Student: The target is a nuclear transport factor 2 family protein from Rubrobacter.

Target sequence: MYRLFAERDDGGLRRLFDPGVEWVQMEGFPGGGRYVGADAIFGGAFAGLREDWEGWRAIVERYLDAGESVVALGFYEGTHRGTGRPMRAEFAHLVELGDGRIVRFVQYTDTFKQAEAAGLIREGRA

Starting binder: MSDEDEEELDELSEILEELYEKIGGNIEFYVRDGNKIMDFKEAAEKAKGDIRLLLILIVALLTQ

Modelled complex:
């Protein structure tokens, strides 16, 4: 995955996306924000995952066919390199389709889990 | 299934195979299908006839 983005030599990857694709990673997640178009996605959405997290992986436990949409349900795992703390956060991915292309992606996840593992949650607040 | 749909499935299958090969096959990725949990290879084989599963797998690879 990471190597493919770094090479940026894949017209096939660009065919995955509608030219106006909207890619929404949840605020608070690594690379969180809204990206429009394949160039924006490749330039920003995946920044920092391998740099800040060891053993990062996504596990899809099931998916739902919702007609023009697909919903994938699963969880992320990883260990923050700076804190040594493990993270496990459930996710849902909404993938919207048009003409066999991704026209919209939205990530929903428990960003508290990433923030807690990264040491961004102040002690004593609970 | 139309001829256009078959071409889209073939194209997406090629993209999925290219992504998997470039990553070197070291993906911790599993998909539940009914009572079975498929590893990535099993899911990719089933996805050859399922554009929605193909797209899920491609998105999963992009987010690894």
């Amino acid at each position: 995955m990471y190597r493919l983005f770094a090479e940026r030599d894949d017209g096939g990857l660009r065919r995955l996306f509608d030219p106006g694709v909207e890619w929404v990673q949840m605020e608070g997640f690594p690379g969180g924000g809204r990206y429009v178009g394949a160039d924006a996605i490749f330039g920003g959405a995946f920044a920092g995952l391998r740099e800040d997290w060891e053993g990062w992986r996504a596990i899809v436990e099931r998916y739902l066919d919702a007609g023009e949409s697909v919903v994938a349900l699963g969880f992320y795992e990883g260990t923050h390199r700076g804190t040594g703390r493990p993270m496990r956060a459930e996710f849902a991915h909404l993938v919207e389709l048009g003409d066999g292309r991704i026209v919209r992606f939205v990530q929903y996840t428990d960003t508290f889990k990433q923030a807690e593992a990264a040491g961004l949650i102040r002690e004593g607040r609970a | 299934m139309s001829d256009e749909d078959e071409e889209e499935l073939d194209e997406l299958s090629e993209i999925l195979e290219e992504l998997y090969e470039k990553i070197g096959g070291n993906i911790e990725f599993y998909v539940r299908d009914g009572n079975k949990i498929m590893d990535f290879k099993e899911a990719a084989e089933k996805a050859k006839g399922d554009i929605r599963l193909l797209l899920i797998l491609i998105v999963a690879l992009l987010t690894q």

Tutor: Every structure and effect here is computed by structure prediction, not measured.

Student: What does E8I do, in the binder's first helix?

Tutor: The starting binder cannot be placed reliably on the target, so E8 has no known partners. Predicted affinity is about the same. Trading the charge for a hydrophobic branch leaves the placement uncertain.

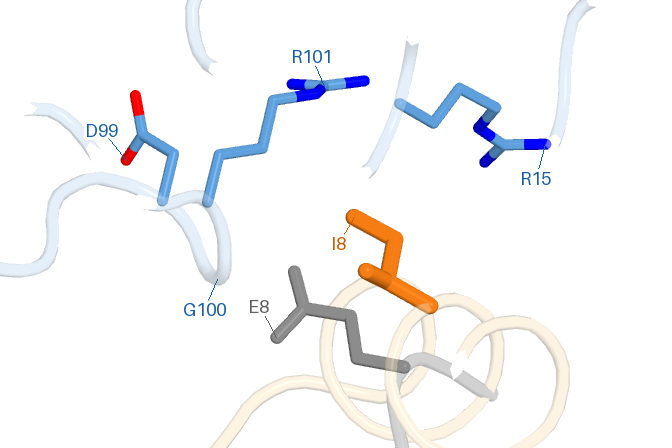
E8I near target R15, D99, G100 and R101, with the old side chain gray, the new one orange and target residues blue. Here and below, any dashes link polar atoms that lie close in one sampled model; the text counts only contacts that most of the models share.

Student: And E8V with L12Q in that helix, plus Y30K in the first strand?

Tutor: None of the three has contacts I can trust. Together they leave predicted affinity essentially unchanged, and the binding mode stays unresolved, though the mutations could be offsetting one another.

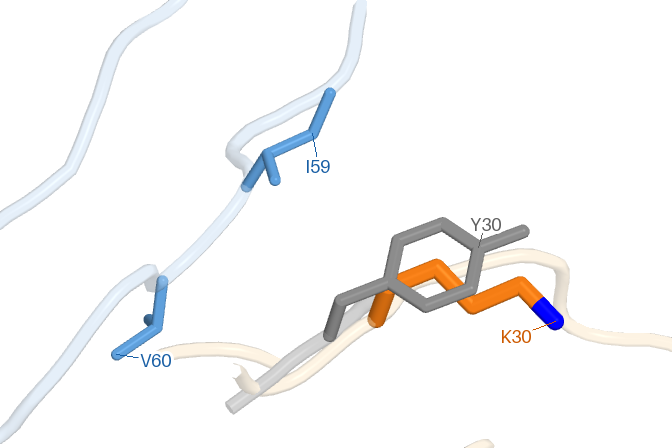
Y30K with target I59 and V60.

Student: What about E28Q, in the loop before that strand?

Tutor: E28's partners are unknown in this parent. Predicted affinity hardly moves. Glutamine keeps the shape and drops the charge, which does not settle the binder into place.

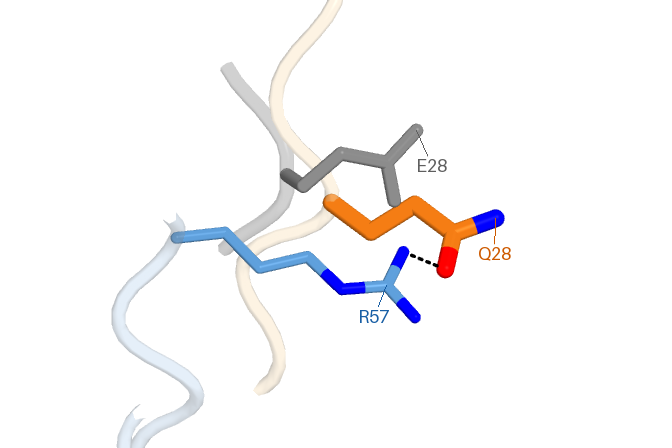
E28Q with target R57.

Student: How does L53N fare, in the third helix?

Tutor: I cannot assign L53 a contact in the starting design. Predicted affinity is lower. Asparagine is polar and less suited to a helix than leucine, which might matter, but the modelled complex is too uncertain to say.

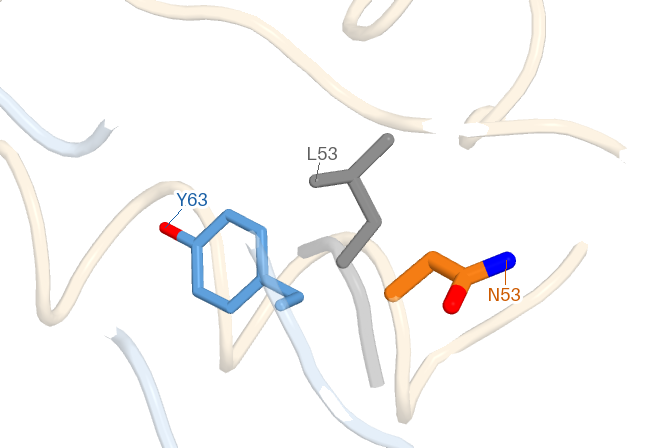
L53N with target Y63.

Student: And L19I, back in the first helix?

Tutor: What L19 touches is equally unclear. The variant has lower predicted affinity. Isoleucine moves the branch closer to the backbone, but there are no dependable contacts to explain the drop.

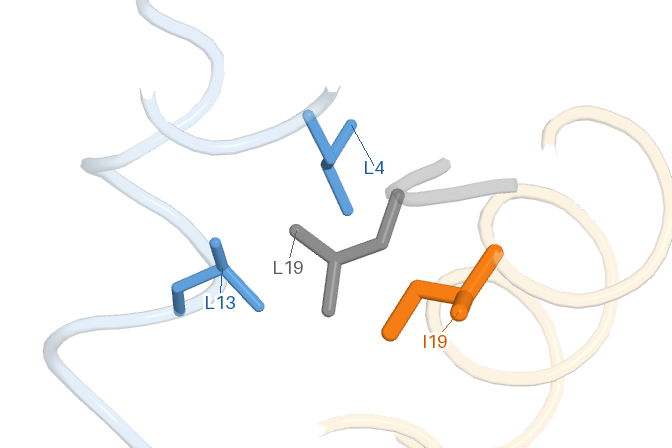
L19I with target L4 and L13.

Student: What happens with D50E, just before the third helix?

Tutor: Loop residue D50 has no established partner in this parent. Predicted affinity comes out lower, and the binder still lacks a clear position. The charge is preserved, so side-chain length or local backbone preference may be responsible.

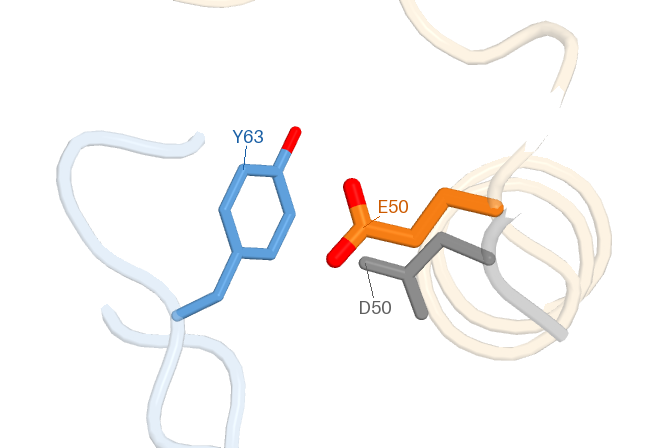
D50E with target Y63.

Student: Suppose E11Q in the first helix comes with V59W and L62I in the third?

Tutor: The contacts of all three are undetermined. The combination gives lower predicted affinity and no trustworthy arrangement. Tryptophan adds considerable bulk, but I cannot single it out.

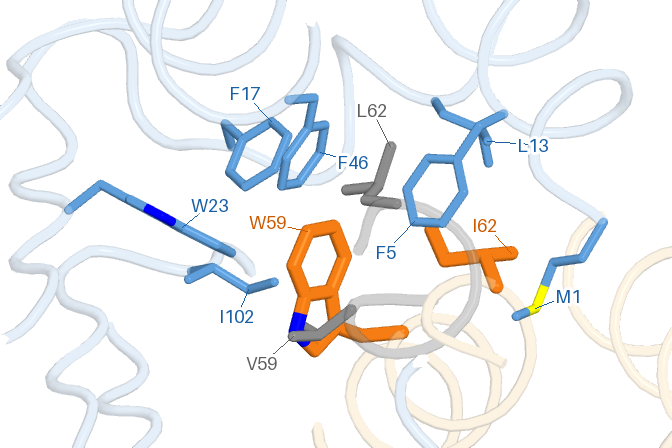
V59W and L62I with target residues including L13, F17, W23, F46 and I102.

Student: What does I56V do, in the third helix?

Tutor: I56 likewise has no reliable contacts. Predicted affinity is higher, and this variant becomes the parent. The binder now takes a defined position, with V56 nestled against the target's V60, Y63 and A72. Valine is one carbon smaller, so I infer that this hydrophobic patch has limited room and the shorter branch lets the helix seat.

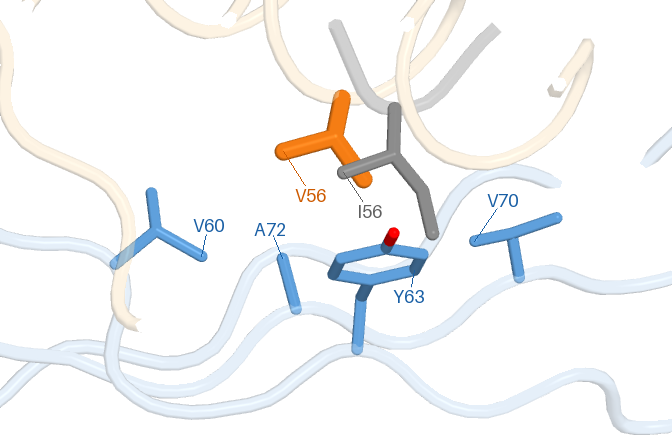
I56V with target V60, Y63, V70 and A72.

Student: How about E8F on that parent?

Tutor: E8 makes no consistent contact with the target. With phenylalanine, predicted affinity is much lower, and the defined binding mode disappears. No lost E8 contact explains that, so the parent, with V56 and E8, may simply be easy to unsettle.

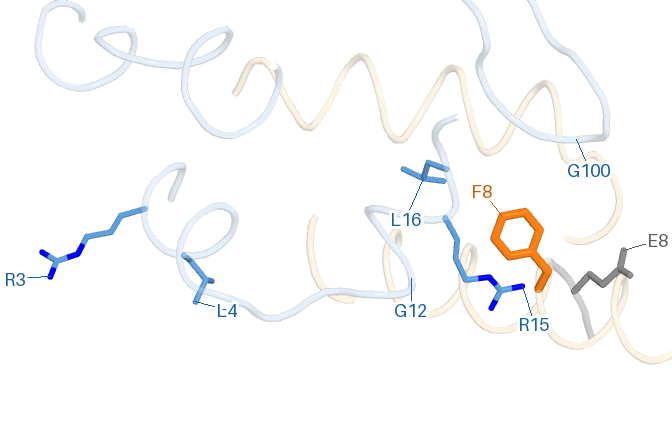
E8F with target residues including R15, L16 and G100.

Student: And E28P?

Tutor: E28 lies against the target's R57, forms a salt bridge with it, and makes a backbone hydrogen bond to target A58. Proline gives higher predicted affinity and is carried forward. The salt bridge goes, but the backbone bond stays, and the ring meets target R50, W56 and R57. Binder N26 gains a hydrogen bond involving target R50, while binder V31 and T63 reach target Y63 and W23, respectively. Proline probably holds the loop in a shape suited to pairing with the target's strand.

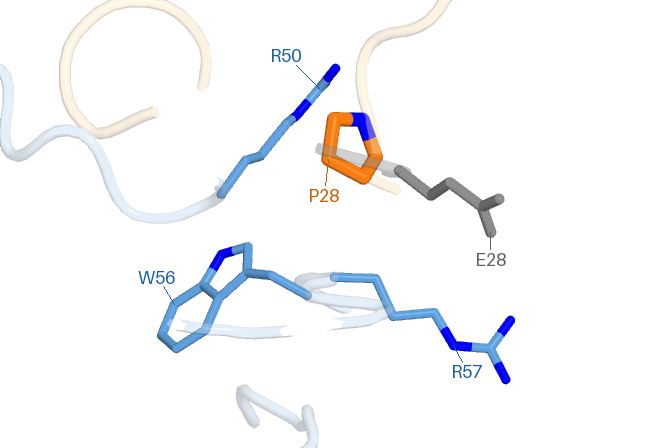
E28P with target R50, W56 and R57.

Student: What comes of L53A?

Tutor: L53 rests on the target's Y63. Predicted affinity is far lower with alanine. A53 still touches that tyrosine, but the binder shifts, and its P28 loses target R50 and W56. New contacts, including a salt bridge from binder R52 to target D65, do not compensate. Leucine's larger nonpolar surface probably steadies the helix, which would also fit the asparagine result.

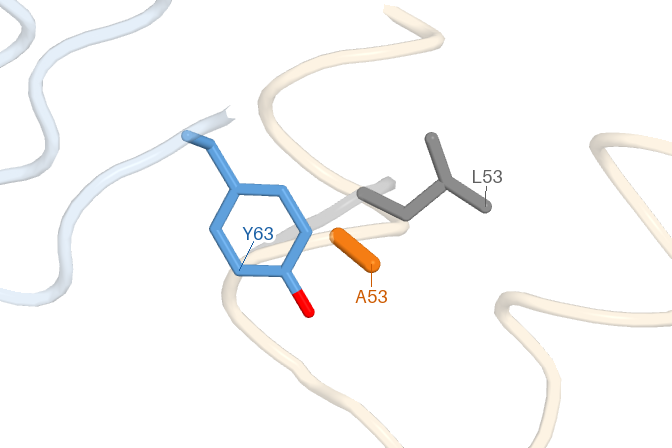
L53A with target Y63.

Student: What about F29V, in the first strand?

Tutor: F29 sits against the target's A58 and V60. Predicted affinity is higher, so V29 joins the parent. Yet valine only grazes target A58, and binder V31 loses target Y63, so the contacts do not explain the gain. Valine favors strand conformations, and may help this segment lie alongside the target's strand.

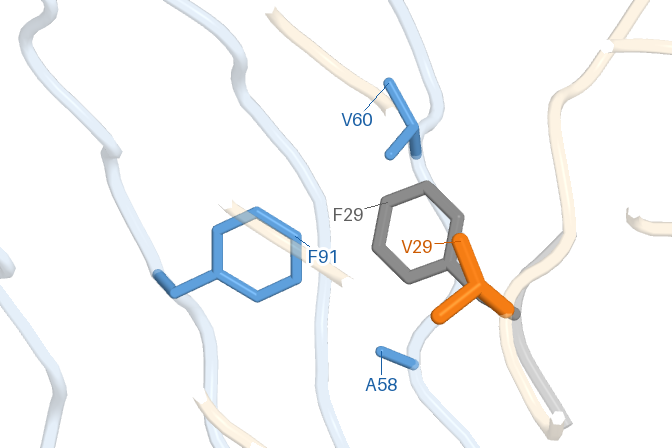
F29V with target A58, V60 and F91.

Student: And E4P, near the start of the chain?

Tutor: E4 has no lasting partner on the target. Predicted affinity stays about level, and the parent is retained. Proline makes no regular contact either, and is often tolerated at the beginning of a helix.

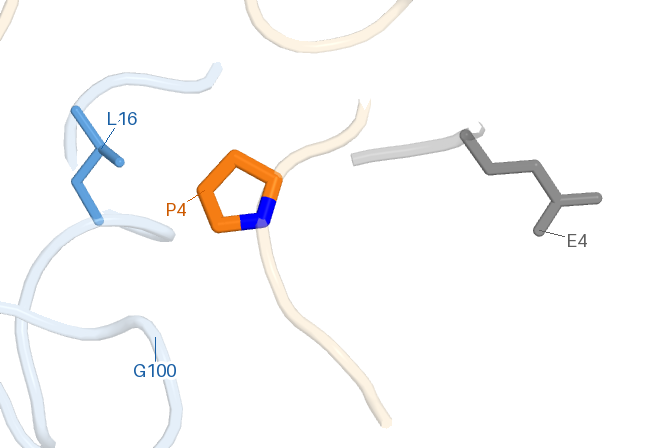
E4P with target L16 and G100, the old binder overlaid on the new pose.

Student: What if V29E, L53P and I58K come together?

Tutor: V29 skims the target's A58, while in the third helix L53 leans on target Y63 and I58 on target L13 and L16. Predicted affinity is much lower, and the binder can no longer be placed with confidence. Charges replace hydrophobic side chains, and proline may distort the helix. Any of these could contribute.

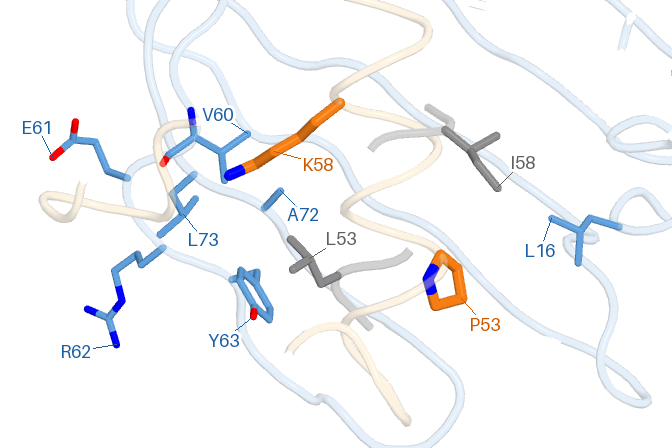
I58K and L53P with target residues including L16, V60, Y63 and A72, the variant overlaid on the parent's pose.

Student: How does P28A compare with the parent?

Tutor: P28 contacts the target's W56 and R57 and shares a backbone hydrogen bond with target A58. Alanine makes predicted affinity far lower. Only the backbone bond survives there, and binder L12, L62 and Q64 lose target L16, F17 and W56, respectively. That suggests proline's ring and rigidity help position the whole binder.

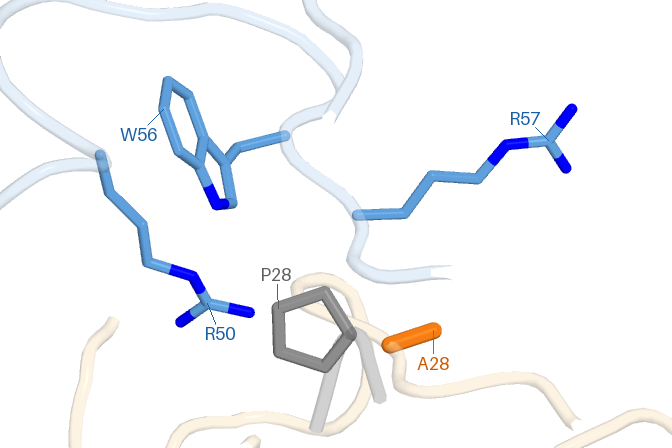
P28A with target R50, W56 and R57.

Student: And T63I, at the end of the third helix?

Tutor: T63 tucks against the target's W23 and F105. The result is lower predicted affinity. Isoleucine keeps target F105 but exchanges W23 for the polar Q25 and Q107. Contacts rearrange elsewhere too: binder I15 replaces L12 against target L16, and binder L19 replaces I58 against target L13. The larger, wholly nonpolar side chain may fit this spot less well.

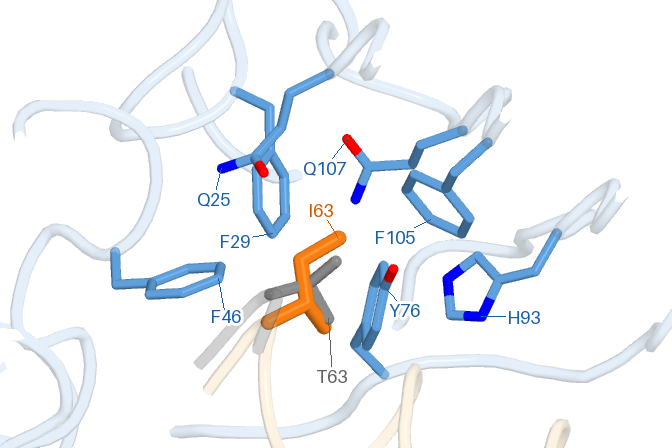
T63I with target residues including Q25, F105 and Q107.

Student: What about E8F and I23Y in the first helix, with R52V in the third?

Tutor: In this parent, E8 brushes the target's R15, I23 touches target M1, and R52 lies across target Y63, D65 and V70. Predicted affinity is higher, and all three mutations are carried forward. F8 settles against target L16, L97 and G100, V52 keeps the arginine's neighbors, and Y23 has no persistent contact. Binder I15 and L62 gain target L16 and L13, respectively, although other contacts go, including binder D50's hydrogen bond to target Y63.

Nonpolar side chains plausibly suit the largely hydrophobic surroundings of F8 and V52, but no mutation can take the credit alone. E8F by itself sharply lowers predicted affinity in an earlier parent, so its effect seems to depend on the rest of the binder.

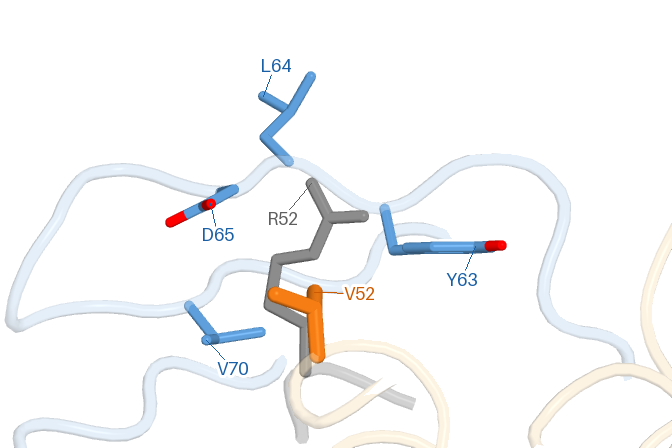
R52V with target Y63, L64, D65 and V70.

Student: What does N35D do, in the loop after the first strand?

Tutor: N35 does not engage the target consistently. There is no appreciable change in predicted affinity, so the parent stands. Aspartate stays clear of the target too, presumably leaving its charge in solvent.

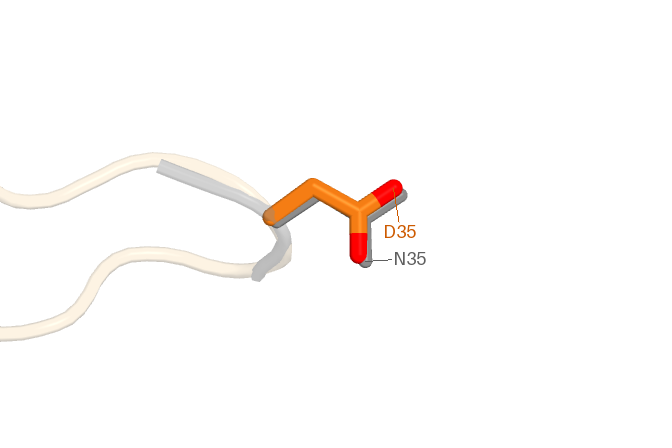
N35D, with no target residue near enough to be drawn.

Student: And E11P and P28I, with I37M in the second strand?

Tutor: E11 lightly touches the target's G12, R15 and L16, and I37 just reaches target I59. P28 rests on target W56 and keeps its backbone bond to target A58. Predicted affinity is much lower for this variant. The binder slides: I28 now meets target I59 and bonds to the backbone of target V60, while F8 loses target L16 and L97. Neither P11 nor M37 holds a contact. The strand pairing appears to slip out of register, though a proline within the first helix could also be at fault.

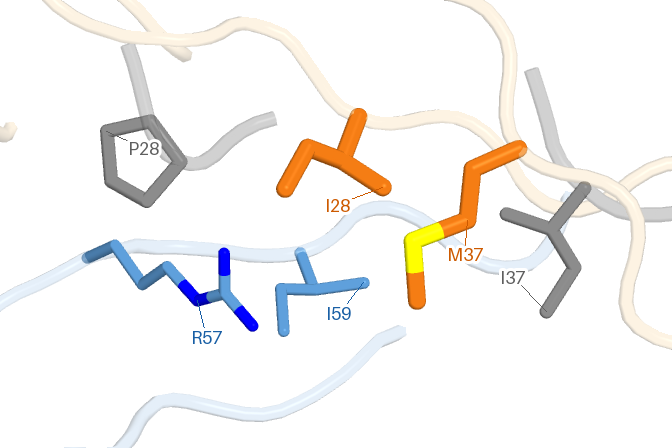
P28I and I37M with target R57 and I59, the old binder overlaid on the new pose.

Student: Which design is best overall?

Tutor: The one carrying I56V, E28P, F29V, E8F, I23Y and R52V. Its predicted affinity is far higher than the starting binder's, and its interface is modelled with confidence.

Final binder: MSDEDEEFLDELSEILEELYEKYGGNIPVYVRDGNKIMDFKEAAEKAKGDIVLLLVLIVALLTQ

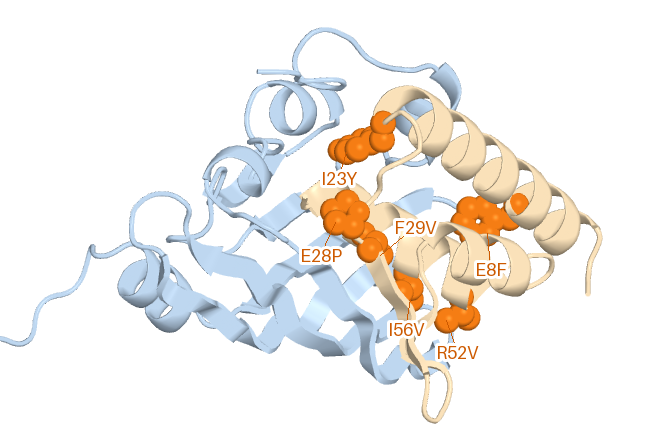
The final complex, with the target pale blue, the binder pale orange and side chains that differ from the start as orange spheres.

Student: So what does this target want from a binder?

Tutor: The predictions favor a paired strand beside a broad hydrophobic surface. Binder P28, Y30 and R32 make backbone hydrogen bonds along target A58 and V60, with R32 adding a salt bridge to target E61. Rigid proline is preferred at 28, against target W56, and valine over phenylalanine at 29.

The third helix supplies mostly aliphatic side chains. V52, L53 and V56 gather around target Y63, L55 meets target L97 and I102, V59 meets target V95 and F105, and L62 meets target L13, W23 and F46. In the first helix, F8, L12 and I15 cover target L16, though F8 is favored only in combination. Binder K22 adds a salt bridge to target D10, and binder Q64 a hydrogen bond to target W56. Several of these contacts are never tested individually.

The predictions argue against replacing P28, putting a small or polar residue at 53, or enlarging 56 or 63 to isoleucine. Prolines within helices and charges at hydrophobic contacts also look risky, though that evidence comes only from combined mutations.